# Editing a nanobody against a bacterial DUF1801 domain-containing protein

Target: MVALTHGSKSEIQAIRSLILGADPSISEGIKWNAPSFRTTEYFATTNLREKNGVGVVLHLGAKVREIPPGGMTIDDPEKLLQWLAKDRAALALTDMNDFNAKKAAFLGIIRSWITYV

Starting nanobody, numbered sequentially along the chain: QVQLVESGGGLVQAGGSLRLSCAASGYTISSYNMGWFRQAPGKEREGVAAMDGNDGDALYADSVKGRFTISRDKGKNTVYLQMDSLKPEDTATYYCAAAYIGPLFLNYDHWGQGTQVTVSS

Co-folded model of the target and the binder:
């Protein structure tokens, strides 16, 4: 939050609108000292310390969960996600042009991700 | 000025328990996401447990869920890691760390010196 730049502020607001608009069950809050989004649990947390832009980490929150035997199946044909663990993945947006190029794929990822929350 | 000092490590038999402490000075632990990490020789450092500074919610690595518990005492400005049902695979140097802002196990800026935990068969 405190590390926002002028350009990153626009990207943060665009990310908020996209995530909140993905499903009526999604709400926002502060978790891990960062803007975050939840359904029954927090599943997305902004990374405001991403270089030259804004990052988002998708996760399954604090609740212990069973992941299907094949793992989380997230259709990511444009390879937006960098997997950090079986249940955590990161993506980054450098500017508004980058957001606009990625937003459709990002929306699909969010809608798929929340089926595991 | 910001310092984290771990203690409570040692040698324990498999199945035993240890409680690690992390005394913080120069800041208030509830302003940070506190975490515990570990590193075995020749391996990369990994996140073990993390706690949201505001509400105290905890998150754990899969390998320790159900066995380890992170907790805190805000009055003592201290974070703990209770380690039960210890296995030889838990042998590592354990580090306390603090992150002002950011997602799970990322952006940790302050680190302790580490305390050794050795679990024998």

All structures and outcomes here were computed, not measured in an assay.

## D55R

The predicted interface of D55R was far worse than that of the starting design. Binder D55, in CDR2, had formed a salt bridge with target K31. Arginine reversed the charge, and the variant could not be placed on the target with confidence. Replacing an attraction with a repulsion is the likely cause.

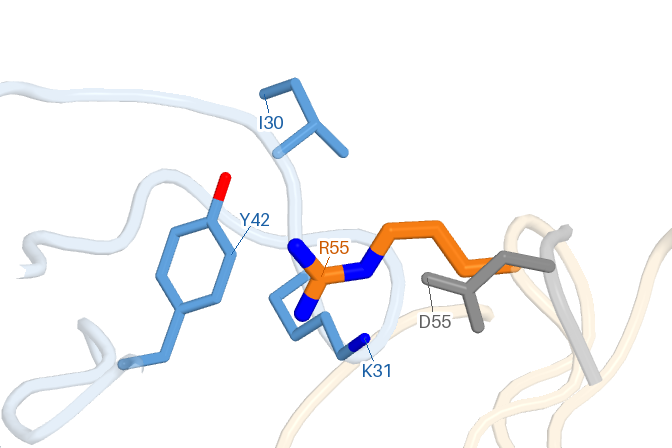
D55R laid onto the earlier design's pose near target I30, K31 and Y42, with the old side chain gray, the new one orange and target residues blue. In every panel, a dashed line is a polar contact in that particular model; the discussion ignores those that don't recur across predictions.

## Y32F/L104M

The predicted affinity of Y32F/L104M came out ahead of the starting design's. Binder residue 32, in CDR1, only grazed target N33 with or without its hydroxyl. In CDR3, M104 packed against target W32, H59 and R88, just as leucine had. Binder D57 also gained contact with target A62, and binder L59 with target R88. Flexible methionine may have settled better against these large side chains, but neither edit was tested alone. Both were carried forward.

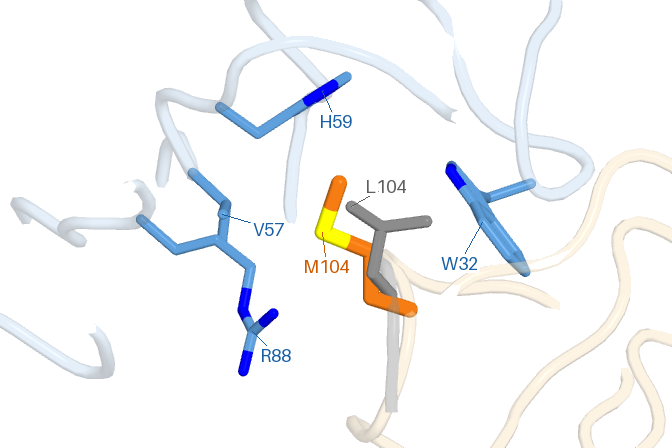
L104M with target W32, V57, H59 and R88.

## A50F

With A50F, the nanobody was expected to bind far worse than the best design so far. Binder A50, in CDR2, lay against target W32. Phenylalanine kept that contact, but binder M104 lost its packing on target R88. The space beside the tryptophan probably suited a methyl group, and a ring may have displaced its neighbors.

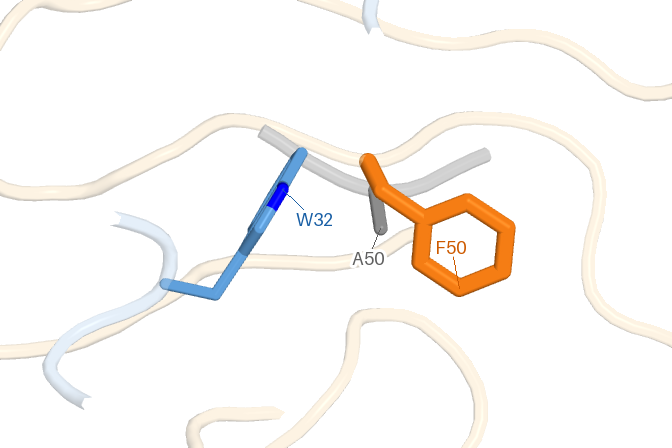
A50F with target W32.

## N107T

Built from the best design so far, N107T was modelled as the weaker binder. Binder N107, in CDR3, had hydrogen-bonded to target N47 and packed on target R49. Threonine made no lasting contact, and binder I101 lost its packing on target A34. Although also polar, the shorter, branched side chain apparently could not reach where the amide had.

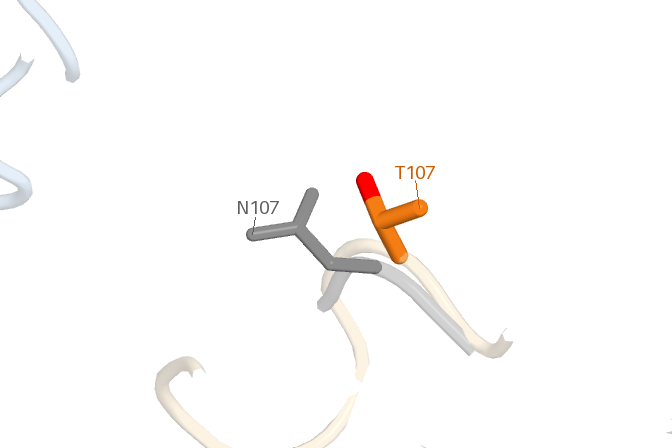
N107T, with the old binder laid onto the new pose and no target residue close enough to draw.

## D57T/P103R

The computed interface of D57T/P103R fell far short of the best design so far. Binder D57, in CDR2, had formed a salt bridge with target K31 and packed on K31 and A62. Binder P103, in CDR3, had rested on target T45, T46, N47 and V57. The variant had no reliable binding pose. Losing the salt bridge or forcing a long, charged side chain into a packed site could each account for this.

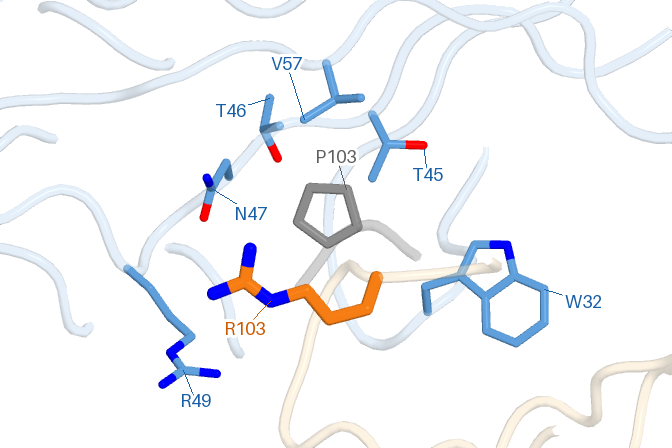
P103R with target W32, T45, T46, N47, R49 and V57.

## F32L/P103L

In predicted affinity, F32L/P103L surpassed the best design so far. Binder residue 32 gave up its marginal contact with target N33. Binder L103 kept proline's contacts with target T45, N47 and V57, and exchanged T46 for W32. Leucine's greater nonpolar reach plausibly helped, though the two edits were not separated.

The surrounding contacts shifted too. Binder D52 gained a salt bridge to target K31, while binder N54 hydrogen-bonded to target N33 and binder Y100 packed on it. Binder D52 and D57 stopped packing on target K31, and binder L59 left target W32. Both edits were kept.

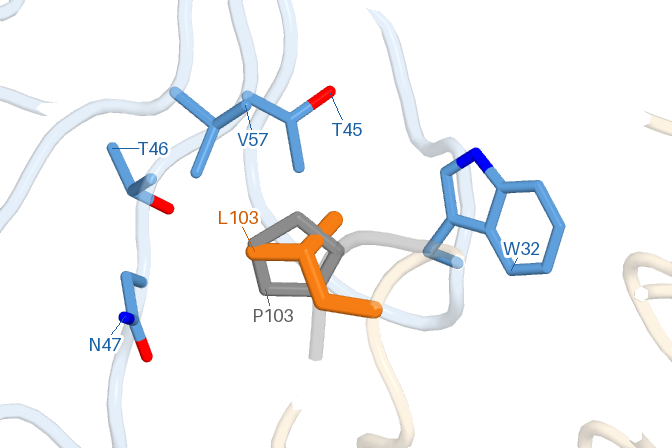
P103L with target W32, T45, T46, N47 and V57.

## Y100R/M104V

Making Y100R/M104V in the best design so far was predicted to weaken binding greatly. In CDR3, R100 retained the backbone hydrogen bond to target N33 but not the tyrosine's packing. Binder M104 had spanned target W32, V57, H59 and R88, whereas valine reached only W32. The salt bridge from binder D52 to target K31 also disappeared. Valine was probably too short for a site that had accepted leucine and methionine, although the arginine may have shared the blame.

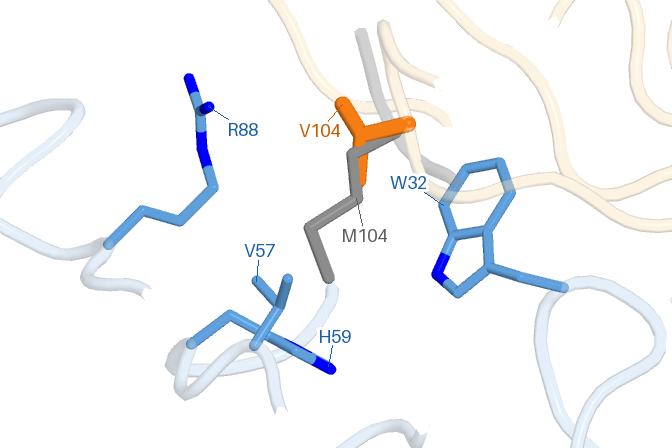
M104V with target W32, V57, H59 and R88.

## L106V/N107E

The L106V/N107E variant was modelled as a far weaker binder than the best design so far. Binder L106, in CDR3, had brushed target N47, V57 and L84, and valine brushed only L84. Binder E107 still packed on target R49 but lost the hydrogen bonds to N47 and R49. Binder D52 and N54 also lost their polar links to target K31 and N33, respectively. An acid beside an arginine might look attractive, yet no salt bridge formed at position 107.

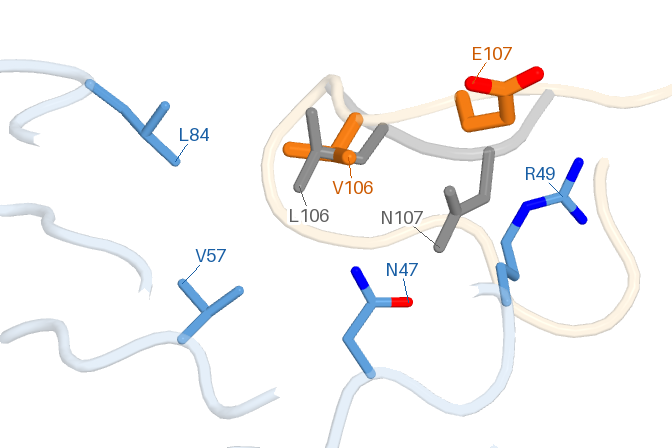
L106V/N107E with target N47, R49, V57 and L84.

## L103Q/D109S

For L103Q/D109S, the predicted interface was much poorer than that of the best design so far. Binder Q103 still packed on target W32, T45 and N47 but lost V57, a nonpolar partner better suited to leucine. At the end of CDR3, serine removed the salt bridge from D109 to target R49. Binder Y100 and I101 lost packing as well. Framework K65 gained a salt bridge to target D87, but framework D62 brought a like charge near the same residue. Either edit could have driven the decline.

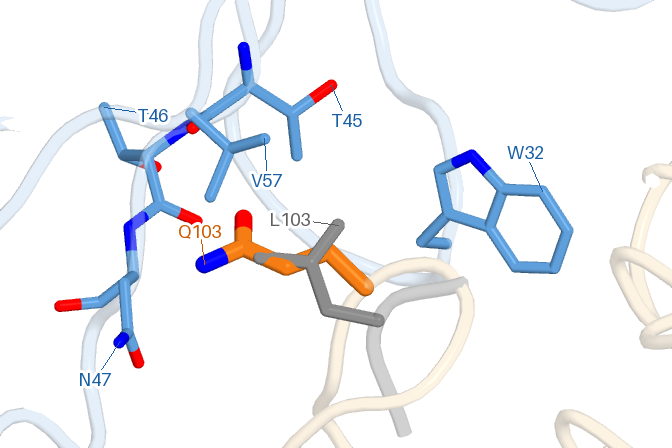
L103Q with target W32, T45, T46, N47 and V57.

## N107D

The computed affinity of N107D came out far behind that of the best design so far. Aspartate kept the packing and backbone hydrogen bond with target R49 but lost the hydrogen bond to target N47. Binder I101 gained a backbone hydrogen bond to target R49, and binder D62 approached the like-charged target D87. Aspartate has nearly asparagine's shape, but its charged side chain cannot donate a hydrogen bond. Together with the threonine and glutamate variants, this suggested that both the reach and the neutral amide mattered.

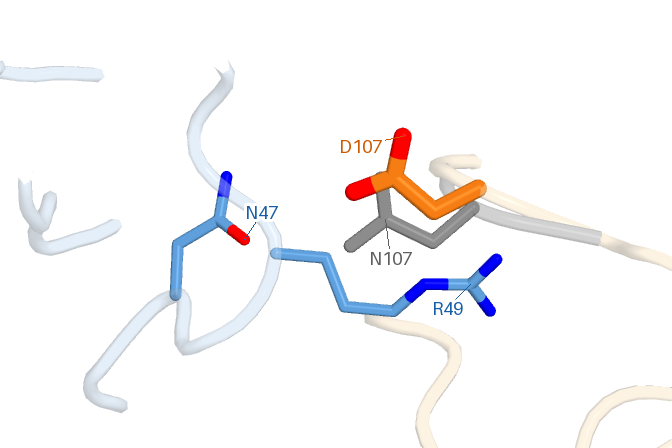
N107D with target N47 and R49.

## G102N

With G102N, binding was expected to be far worse than for the best design so far. Binder G102, in CDR3, had only light contact with target W32, and asparagine added a slight touch on target R49. Binder I101 traded its packing on that arginine for a backbone hydrogen bond, and binder N107 lost its hydrogen bond to target N47. Glycine may have allowed a loop shape that positioned its neighbors.

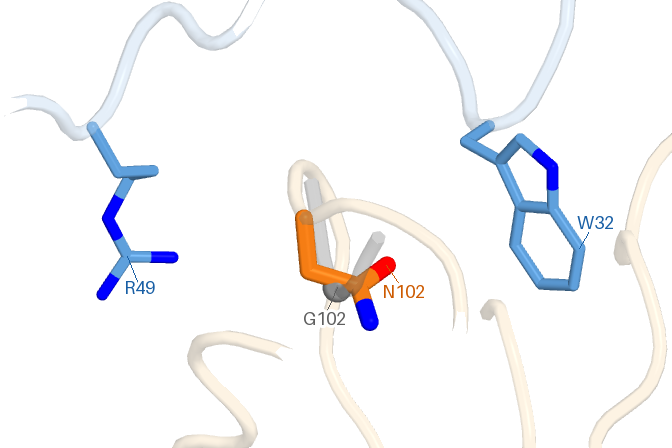
G102N with target W32 and R49.

## Y100T

Relative to the best design so far, Y100T was the weaker binder in the prediction. Threonine preserved the backbone hydrogen bond to target N33 but lost the packing on it, and binder S31 lost its own backbone hydrogen bond to that residue. Since arginine had also failed to pack here, the aromatic ring seemed to supply something that the backbone could not.

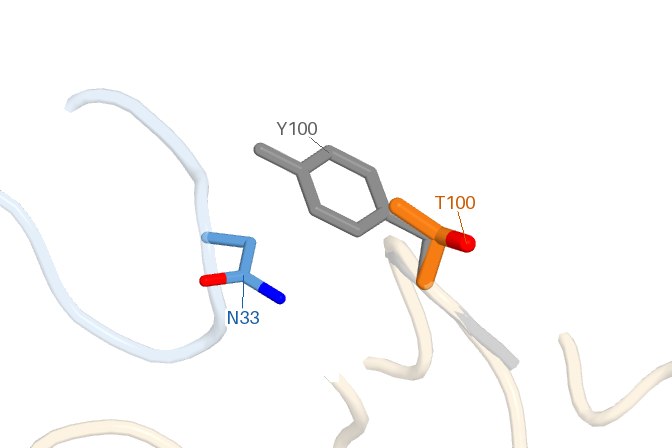
Y100T with target N33.

## G102N/N107D

The modelled interface of G102N/N107D was far worse than that of the best design so far. Binder N102 only grazed target W32 and R49, while binder D107 held on to target R49 but again lacked the hydrogen bond to N47. Binder L59 also lost contact with target R88. Each edit had been strongly unfavorable alone, and neither rescued the other.

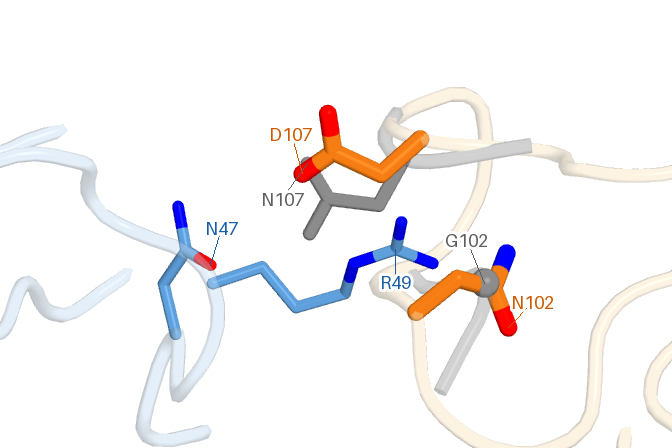
G102N/N107D with target N47 and R49.

## D57E/L103R

In predicted affinity, D57E/L103R trailed the best design so far by a wide margin. Binder D57 had paired with target K31 and packed on A62, and binder L103 had packed on target W32, T45, N47 and V57. No dependable pose emerged, even though glutamate conserved the negative charge. Both variants carrying R103 had now behaved this way, which pointed to a bulky positive residue fitting poorly near target R49. Both had also altered binder position 57, so this remained an inference.

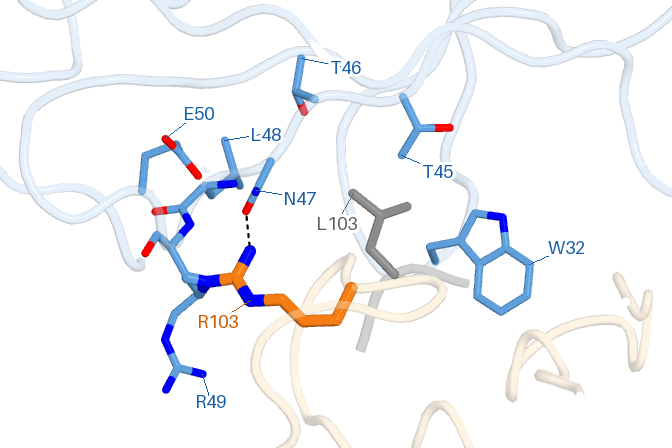
L103R with target W32, T45, T46, N47, L48, R49 and E50.

## F105Y/L106Y

Adding F105Y/L106Y to the best design so far was predicted to make binding much worse. In CDR3, Y105 packed on target R88 as phenylalanine had, and Y106 packed on target V57 and L84, which leucine had only brushed. However, binder D52 lost its salt bridge to target K31, and binder L59 shifted from target R88 to W32. The added bulk or hydroxyl groups may have been hard to accommodate, but the contacts did not clearly explain so large a drop.

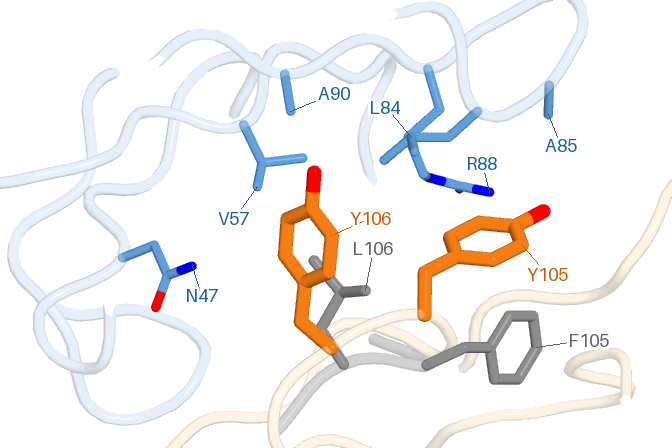
F105Y/L106Y with target N47, V57, L84, A85, R88 and A90.

## D52N

D52N gave a far weaker predicted binder than the best design so far. Binder D52, in CDR2, had made a salt bridge to target K31 and a hydrogen bond to the backbone of target W32. Asparagine lost both and kept only the packing on W32. Binder N54 picked up a hydrogen bond to that backbone and packed on target I30 and K31, while binder M104 lost target R88. With the shape almost unchanged, the missing charge was the likely cause.

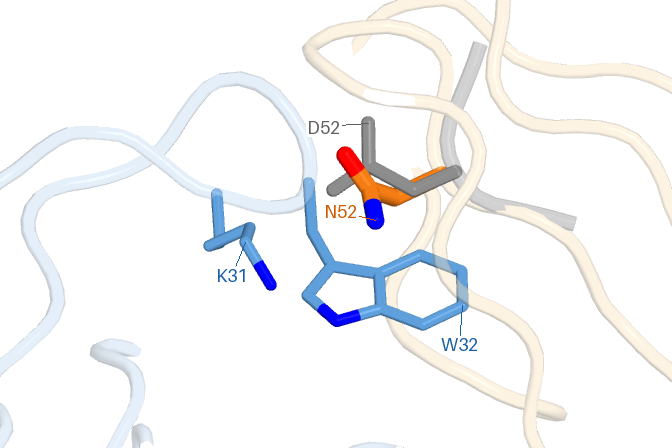
D52N with target K31 and W32.

## I101Y

The predicted interface of I101Y improved on that of the best design so far. Binder I101, in CDR3, had packed on target L48 and R49. Tyrosine kept both contacts and extended to target V2 and N33. Its long, flat side chain presumably covered surface that isoleucine could not reach, and aromatic rings generally pack well against arginine. The edit was carried forward.

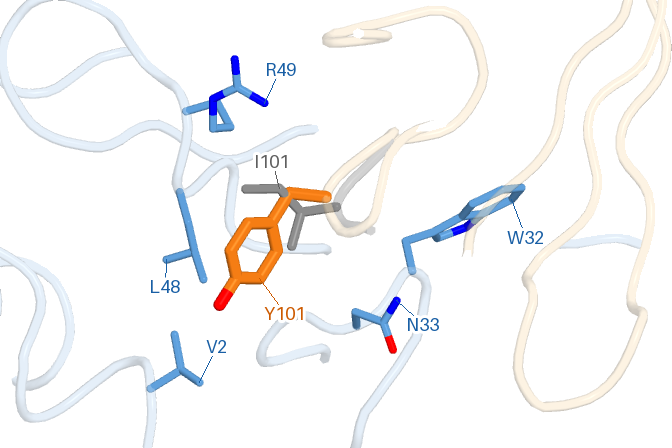
I101Y with target V2, W32, N33, L48 and R49.

## G102N/N107T

Set against the best design so far, now carrying Y101, G102N/N107T came out far behind in computed affinity. Binder N102 touched target W32 only lightly, as glycine had. Binder T107 lost the hydrogen bond to target N47 and kept only faint contact with R49. Binder Y101 gained a backbone hydrogen bond to target R49, and binder L59 regained target W32, but these evidently did not compensate. The result agreed with both earlier single edits.

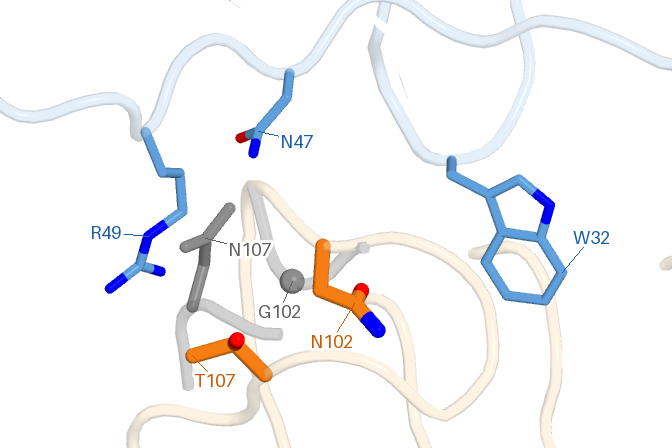
G102N/N107T with target W32, N47 and R49.

## The final design

The best design overall carried Y32L/I101Y/P103L/L104M. It was predicted to bind far better than the starting nanobody, with a confidently modelled interface.

Final sequence: QVQLVESGGGLVQAGGSLRLSCAASGYTISSLNMGWFRQAPGKEREGVAAMDGNDGDALYADSVKGRFTISRDKGKNTVYLQMDSLKPEDTATYYCAAAYYGLMFLNYDHWGQGTQVTVSS

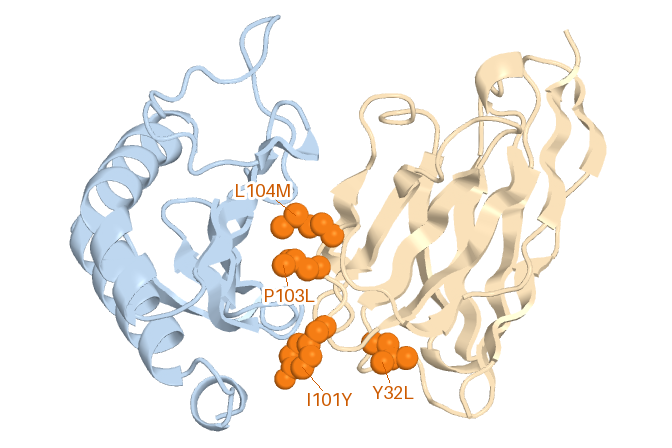
The final complex, with the target pale blue, the binder pale orange and side chains that differ from the start shown as orange spheres.

## What this target wants from a binder

The predictions favor a binder that surrounds target W32 and pairs with the positive charges on target K31 and R49. Binder D52, D55 and D57 supply the acids around K31, with single edits supporting the need at 52 and 55, and binder D109 meets R49. Beside W32, binder N33 provides a backbone-directed hydrogen bond, and position 50 is best kept small.

In CDR3, the predictions favor tyrosine at 100 against target N33, and tyrosine at 101 across target V2, N33, L48 and R49. They favor glycine at 102 and asparagine at 107, where it hydrogen-bonds to target N47. Nonpolar side chains with enough reach, leucine at 103 and methionine at 104, appear to suit target W32 and V57, although each arrived with a second edit.

The predictions argue against neutralizing binder D52, reversing D55, adding bulk at 50 or 102, and replacing N107 with threonine or an acid, or Y100 with threonine. On the less certain evidence of paired edits, they also disfavor arginine or glutamine at 103, valine at 104, and tyrosines at 105 and 106.